# Designing a minibinder for a DUF1307 protein

The target is a DUF1307 domain-containing protein from Massilimicrobiota.

Target sequence: MNKIKKILLAGMTCLLVGCGGVSSTTYTYEDSMTIPSDMIGAQEDVDVSGIEEMTLYYNDEKVDKLADTIEYTFDGEVSDEAKENVKGLLLDSFDTDEKGIVVKDISSSDKIGVSIEIDLTQVDKNNEILQMFNLNASDFNDDNTYPLNTLENALIQAGYEK

Starting binder: MIRALLFLRDLRAFIVAFLYVADRNDLPVDEVIAKAEEFLERYLEERRAEIEDPEELEAFERNRERSLEEFRRELEEYRRERGQ

The two are predicted to dock like this:
């Protein structure tokens, strides 16, 4: 097991009632790592903290939209060039022509981040990129929604917290 | 194992980004790459050790192989861009 800090089990709680009658719930995954200074020739180690928030939008126990955000914070000497390279590679990892997926850069001065929105009613459920979001083609409902309990169980098994 | 897959993708990006830092500091790039590969292999071994379910383990190993191939491809592109 990674010895870097285990995050509290108390994750963010989502309001189950949203505008227009759509419910949502948010799952959080946090992790950190230390990049050894001797690996990068630095005076000190670089601590990297990451947080991912996955919001499921659902009605009648069926998910039709995901909103995922991933953010990284660096503690240590990291050049602007290195941060820009991380951002580029992170965005490229989600580069797709899938209609239902929208990727945005949400970086700020002290964070590198990406936002991914997935409209499940527009995606090809067989596209392999969906596996990155805990989705299996065989689990999709006939109307291209996804069972809420199935996805929640997959996230919990993957270590996300509600 | 989705957790291992998601974080592994981002770990590759961090390692490649730190190659640019090493280049700025005049470190031998091939030595930095060797250390990065050792760090990644240790990380993956630790995550693998946490998996007990055989189906989950098989999925992890398949994703690990794909991720390592992508990592090596990114390293080859990095070397080409730096005048390899």
């Amino acid at each position: 097991m990674n010895k870097i800090k285990k995050i509290l089990l108390a994750g963010m709680t989502c309001l189950l009632v949203g505008c227009g009658g759509v419910s949502s719930t948010t799952y959080t995954y946090e992790d950190s790592m230390t990049i050894p200074s001797d690996m990068i020739g630095a005076q000190e180690d670089v601590d990297v903290s990451g947080i991912e928030e996955m919001t499921l939008y659902y009605n009648d126990e069926k998910v039709d939209k995901l909103a995922d955000t991933i953010e990284y914070t660096f503690d240590g000497e990291v050049s602007d060039e290195a941060k820009e390279n991380v951002k580029g590679l992170l965005l490229d990892s989600f580069d797709t022509d899938e209609k239902g997926i929208v990727v945005k850069d949400i970086s700020s001065s002290d964070k590198i981040g990406v936002s991914i929105e997935i409209d499940l009613t527009q995606v090809d459920k067989n596209n392999e990129i969906l596996q990155m979001f805990n989705l299996n083609a065989s689990d999709f409902n006939d109307d291209n929604t996804y069972p809420l309990n199935t996805l929640e169980n997959a996230l919990i098994q993957a270590g996300y917290e509600k | 194992m989705i957790r291992a897959l998601l974080f592994l993708r981002d770990l590759r990006a961090f390692i490649v980004a730190f190659l640019y830092v090493a280049d700025r500091n005049d470190l031998p790039v091939d030595e930095v790459i060797a250390k990065a590969e050792e760090f990644l292999e240790r990380y993956l071994e630790e995550r693998r050790a946490e998996i007990e379910d055989p189906e989950e383990l098989e999925a992890f190993e398949r994703n690990r192989e794909r991720s390592l191939e992508e990592f090596r491809r990114e390293l080859e592109e990095y070397r080409r861009e730096r005048g390899q």

Every structure and binding outcome here is computed, not measured.

## D10F+V14 substitution (D10F+F14V)

Q: D10 and F14 lie in helix 1 of the starting binder, which has no reliable docking position. If D10F+F14V goes in, is the modelled complex more or less stable?

A: More stable, so this variant becomes the reference, our best design so far. F10 nestles against target V48, Y72, F74 and V86, and V14 meets target I35 and V86. An aromatic ring probably suits this hydrophobic patch better than a carboxylate, though either mutation may contribute.

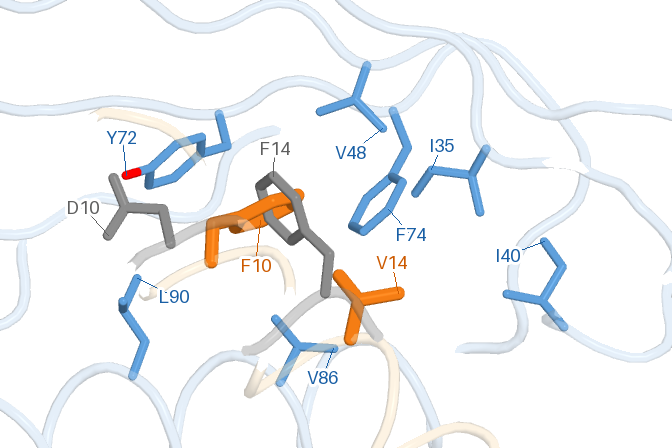
D10F+F14V near target I35, V48, Y72, F74 and V86, with old side chains gray, new ones orange and target residues blue. Here and below, any dashes link polar atoms that lie close in one sampled model; the text counts only contacts that most of the models share.

## A4N+E56Q

Q: Neither loop residue A4 nor helix 3 residue E56 touches the target consistently. Should A4N+E56Q bind better or worse than the reference?

A: Better, by prediction, and we keep both. N4 makes no lasting contact, Q56 rests against target Q157, and binder Y43 gains a hydrogen bond to target D31. Neutral glutamine may be easier than glutamate to bring against the target.

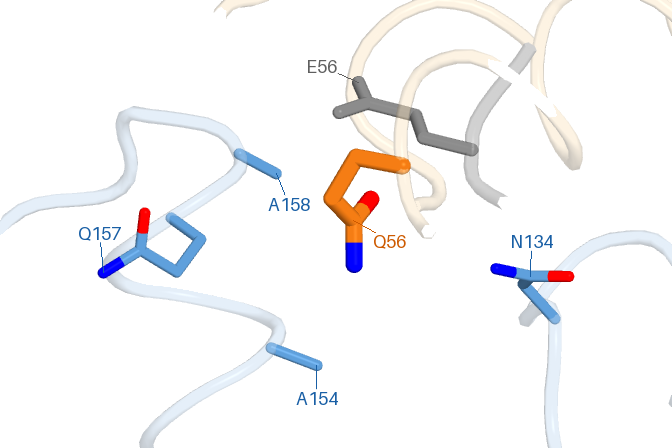
E56Q beside target A154, Q157 and A158.

## F7R+F18R

Q: In helix 1, F7 touches target D31, G50 and Y72, and F18 touches target I40, V78 and A82. What is the net effect of F7R+F18R on binding?

A: No net effect is predicted, and the reference stands. R7 forms a salt bridge with target D31, while R18 hydrogen-bonds to the backbone of target D38. These polar links may just repay the lost aromatic packing.

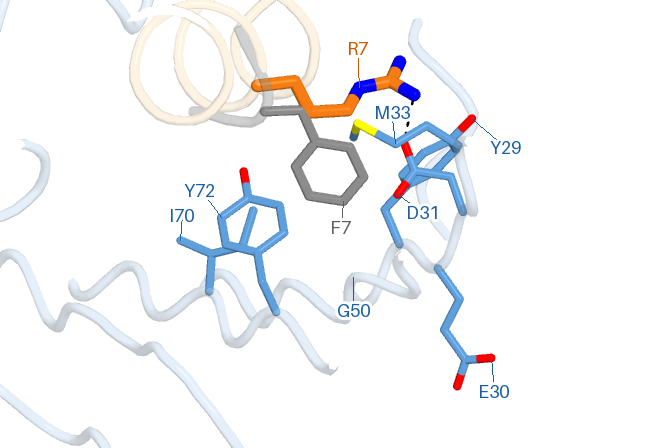
F7R near target D31, M33, G50 and Y72.

## V14Y+V16L

Q: Along helix 1, V14 contacts target F74 and V86, and V16 contacts target L89. With V14Y+V16L, is the modelled complex more or less stable?

A: Far less stable, so we discard it. The binder no longer docks reliably, leaving no contacts to inspect. Tyrosine may be too bulky for position 14, which would fit the uncertain docking when phenylalanine sits there, but V16L could share the blame.

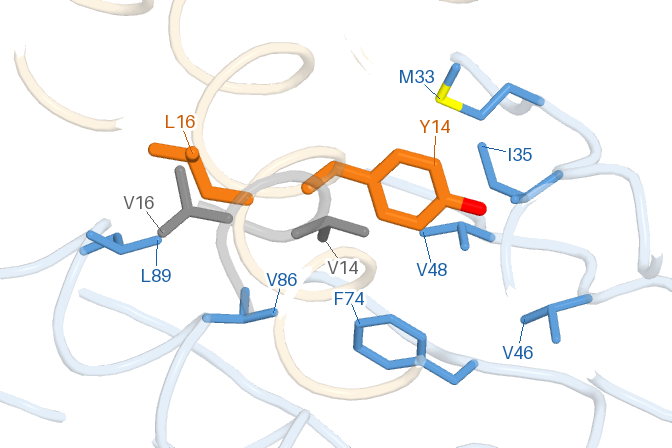
V14Y+V16L with target F74, V86 and L89.

## I2H+D53H

Q: In the binder's loops, I2 lies against target E52, M132, F133 and Y160, and D53 grazes target Q157. Should I2H+D53H bind better or worse than the reference?

A: Neither; the prediction is about the same, and the reference stays. H2 retains only target M132 and F133, while H53 sits more fully against target Q157. The loss and gain may cancel.

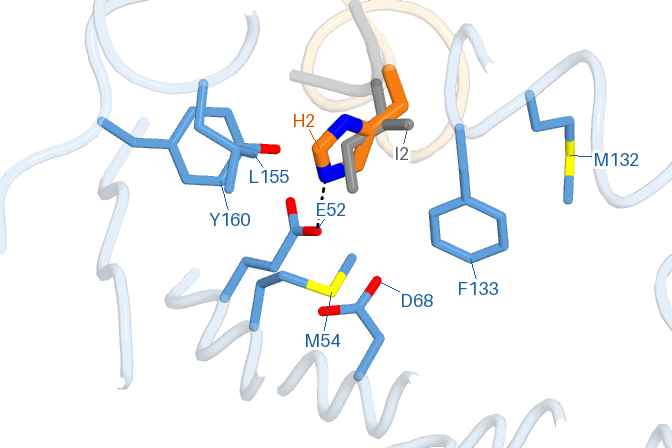
I2H among target E52, M132, F133 and Y160.

## F7V+F10V

Q: On helix 1, F7 meets target D31, G50 and Y72, and F10 meets target V48, Y72, F74, V86 and L90. What net effect does F7V+F10V have?

A: A predicted net loss in binding, so both phenylalanines stay. Neither valine holds a contact, and the binder shifts. Valine is hydrophobic too, but apparently lacks the reach of the rings.

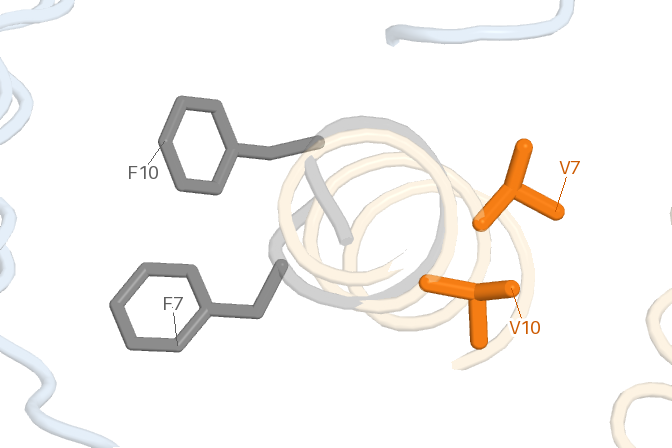
F7V+F10V, with the old binder superimposed on the new pose.

## L6R+F10D

Q: Helix 1 residue L6 touches target E52, I70 and F94, and its backbone hydrogen-bonds to target Y72. F10 occupies the patch around target F74. If L6R+F10D goes in, is the modelled complex more or less stable?

A: Less stable, and we drop it. In a shifted pose, R6 forms a salt bridge with target D68 and D10 hydrogen-bonds to target Y72. These bonds probably cannot repay the cost of placing charges against hydrophobic surface.

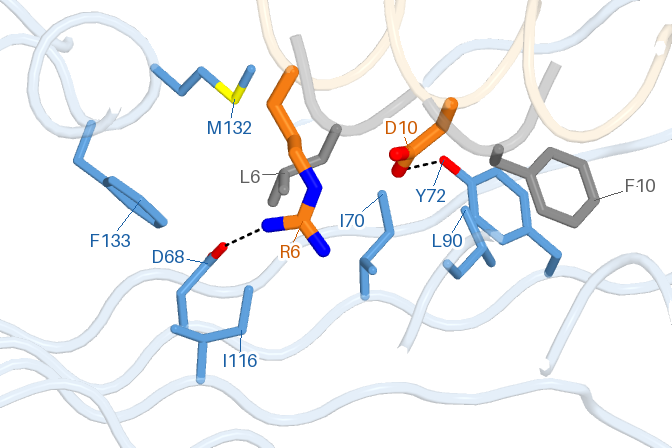
L6R+F10D near target D68, I70 and Y72.

## R3N+Y43L

Q: Loop residue R3 hydrogen-bonds with target Y29, A158 and Y160. Y43, in helix 2, hydrogen-bonds to target D31 and leans on target M33. Should R3N+Y43L bind better or worse?

A: Worse than the reference, by prediction, so neither is kept. N3 holds on to target Y160 alone, and L43 only brushes target M33. Asparagine's shorter reach and leucine's lack of a hydroxyl could both matter.

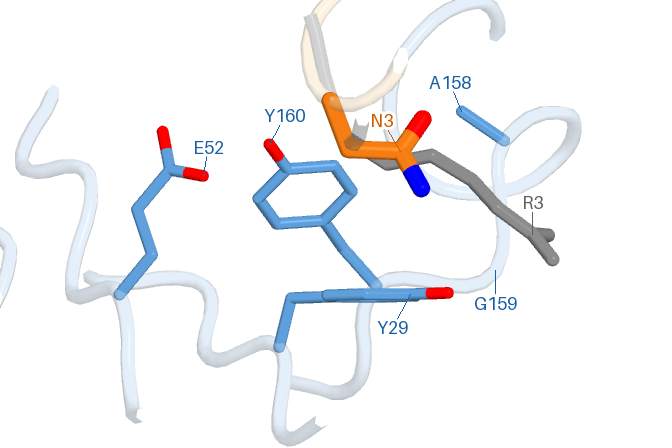
R3N beside target Y29, A158 and Y160.

## A17S+Y20E

Q: In helix 1, A17 touches target N85 and V86, while Y20 has no regular partner. What is the net effect of A17S+Y20E?

A: A predicted net gain in binding, giving a new reference. S17 and E20 both hydrogen-bond to target N85, and binder N4 now bonds to target Y29. Polar side chains seem to suit the asparagine at this edge of the hydrophobic patch.

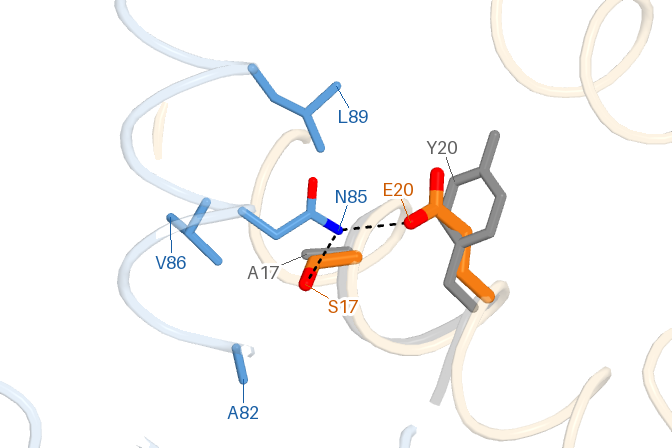
A17S+Y20E near target N85, V86 and L89.

## M1S+F18Y

Q: The binder's terminal M1 contacts target M54, F133 and L155, and F18 in helix 1 now touches target I40. With M1S+F18Y, is the modelled complex more or less stable?

A: More stable, and both carry forward. S1 merely grazes target N134, while Y18 lies against target D38 and M39. Tyrosine may suit that partly polar surface, but with the methionine's packing gone, the contacts do not clearly explain the gain.

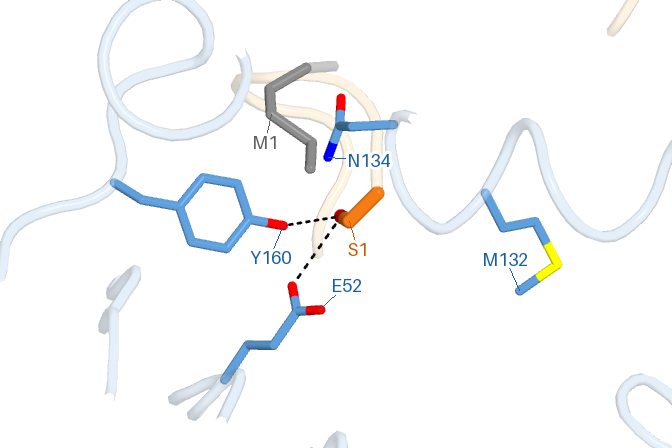
M1S near target M132 and N134, with the old binder superimposed on the new pose.

## N4W+F39M

Q: Loop residue N4 hydrogen-bonds to target Y29. Binder F39, in helix 2, covers target M33, I35, P36 and M39. Should N4W+F39M bind better or worse?

A: Worse in the prediction, so the reference stands. W4 only skims target Y29, and the new methionine reaches just target P36 and M39. Binder E20 also loses its bond to target N85. Both lost hydrogen bonds and narrower packing are plausible causes.

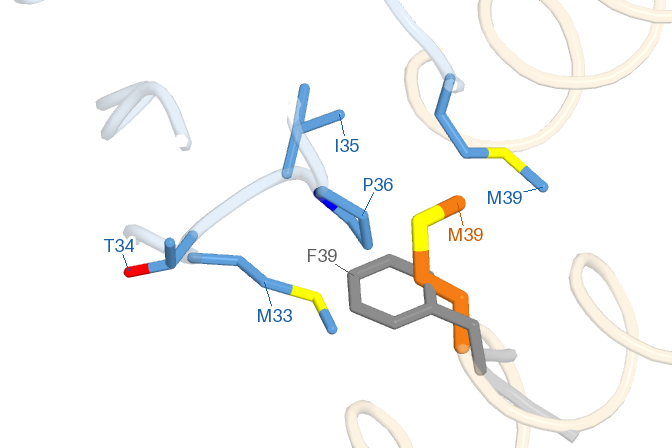
F39M opposite target M33, I35, P36 and M39.

## A13L+R66V

Q: A13 in helix 1 sits against target L89 and L90, and R66 in helix 3 brushes target Q131. What net effect does A13L+R66V have?

A: A predicted net loss in binding, and we leave it behind. V66 holds no contact. L13 adds target V86, but binder V14 loses that same partner, and binder R9 loses its bond to the backbone of target S93. Leucine may crowd a closely fitting helix face.

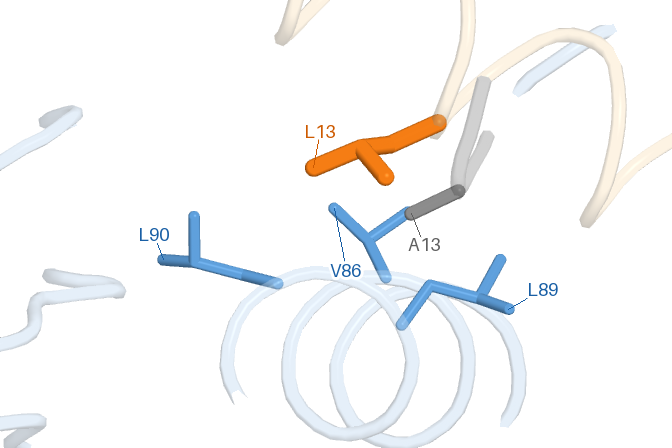
A13L against target V86, L89 and L90.

## R3H+F10A

Q: Loop residue R3 now rests on target A158, and F10 in helix 1 contacts target I35, V48, Y72, F74 and V86. If R3H+F10A goes in, is the modelled complex more or less stable?

A: Far less stable, and the reference is unchanged. No dependable binding position emerges. Alanine probably leaves the hydrophobic patch unfilled, consistent with the other variants that remove F10, although none changes it alone.

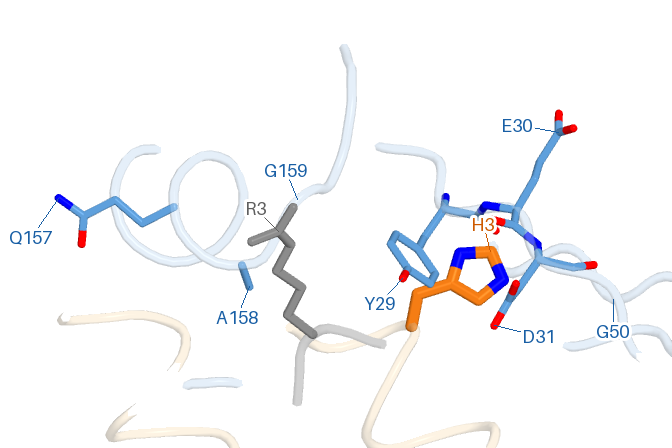
R3H near target Y29 and A158, with the variant superimposed on the earlier design's pose.

## Y18M+F39I

Q: Y18 in helix 1 touches target D38 and M39, and F39 in helix 2 spans target M33, I35, P36 and M39. Should Y18M+F39I bind better or worse?

A: Far worse than the reference, by prediction, so both rings stay. M18 contacts target I35 and I40 instead, I39 loses target I35, and hydrogen bonds to target Y29 and Y72 disappear. Flat rings may seat the helices in a way that aliphatic side chains cannot.

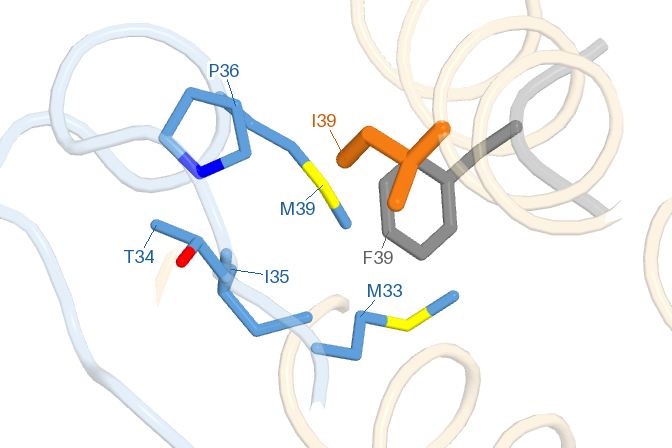
F39I facing target M33, I35, P36 and M39.

## V16F+K35R

Q: V16 in helix 1 touches target L89, and K35 in helix 2 forms a salt bridge with target D38. What is the net effect of V16F+K35R?

A: A predicted net gain in binding, and we adopt both. F16 stays on target L89, while R35 keeps the salt bridge and adds packing against target P36 and M39. Binder R24 also pairs with target E81. The larger side chains probably cover more surface while preserving existing partners.

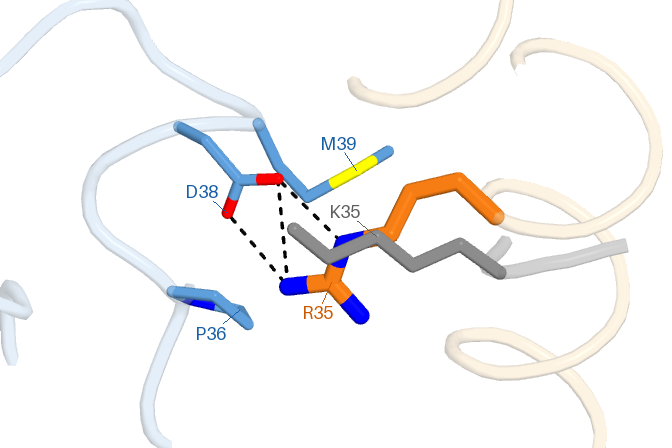
K35R beside target P36, D38 and M39.

## L11A+L75F

Q: L11 in helix 1 grazes target M33, and L75 in helix 3 has no consistent target partner. With L11A+L75F, is the modelled complex more or less stable?

A: More stable, making this the reference. A11 still only grazes target M33 and F75 finds no partner, so their contacts do not explain the gain. The pose shifts, however, bringing binder L6, F7 and F10 against target F133, Y29 and M33, respectively. The effect may come through the binder's internal packing.

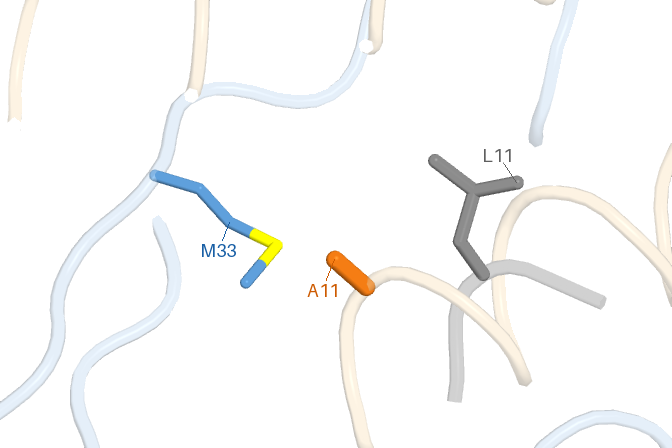
L11A next to target M33.

## E20R+F39L

Q: E20 in helix 1 now lies against target L89, and F39 in helix 2 touches target I35, P36 and M39. Should E20R+F39L bind better or worse?

A: Far worse in the prediction, so the reference holds. R20 still meets target L89, but L39 misses target I35, the binder moves, and its F16 leaves target L89. Every replacement tried for binder F39 loses target I35, suggesting that this contact matters, though the charge reversal may also hurt.

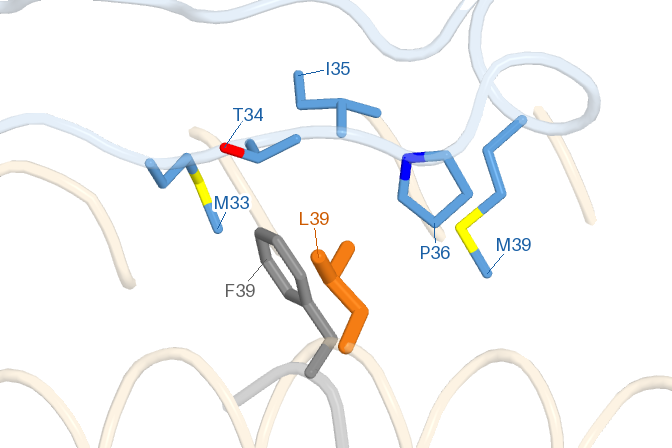
F39L near target I35, P36 and M39.

## What this target wants from a binder

The best design is the L11A+L75F variant, which also carries D10F+F14V, A4N+E56Q, A17S+Y20E, M1S+F18Y and V16F+K35R. It is predicted to bind far better than the start, with a confidently modelled interface.

Final binder: SIRNLLFLRFARAVIFSYLEVADRNDLPVDEVIARAEEFLERYLEERRAEIEDPEQLEAFERNRERSLEEFRREFEEYRRERGQ

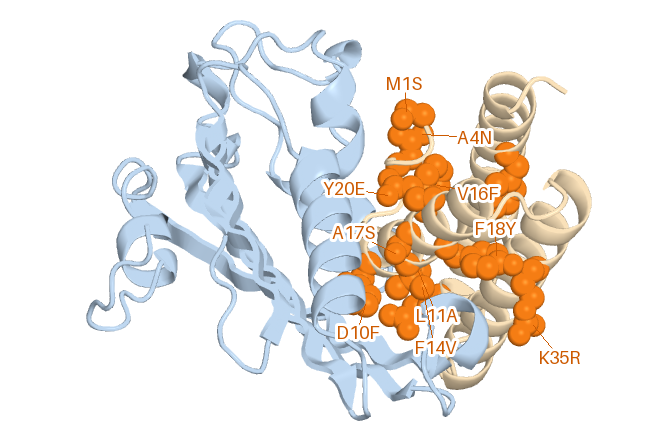
The final complex, with the target pale blue, the binder pale orange and side chains that differ from the start as orange spheres.

Because the mutations come in pairs, each position's preference is an inference. On binder helix 1, the predictions favor a large aromatic at position 10, set against target M33, V48, Y72, F74 and V86, with compact A13 and V14 nearby. Binder L6, F7, F16 and Y18 extend the packing, and small, polar S17 hydrogen-bonds to target N85.

On helix 2, they favor phenylalanine at position 39, over target I35, P36 and M39, flanked by partners for the target's acidic residues. Binder R35 pairs with target D38, while binder Y43 and R47 engage target D31.

The predictions argue against shrinking or charging binder position 10, enlarging 13 or 14, or trading the ring at 39 for an aliphatic chain. They favor polar bonds that add to the hydrophobic packing over bonds that replace it.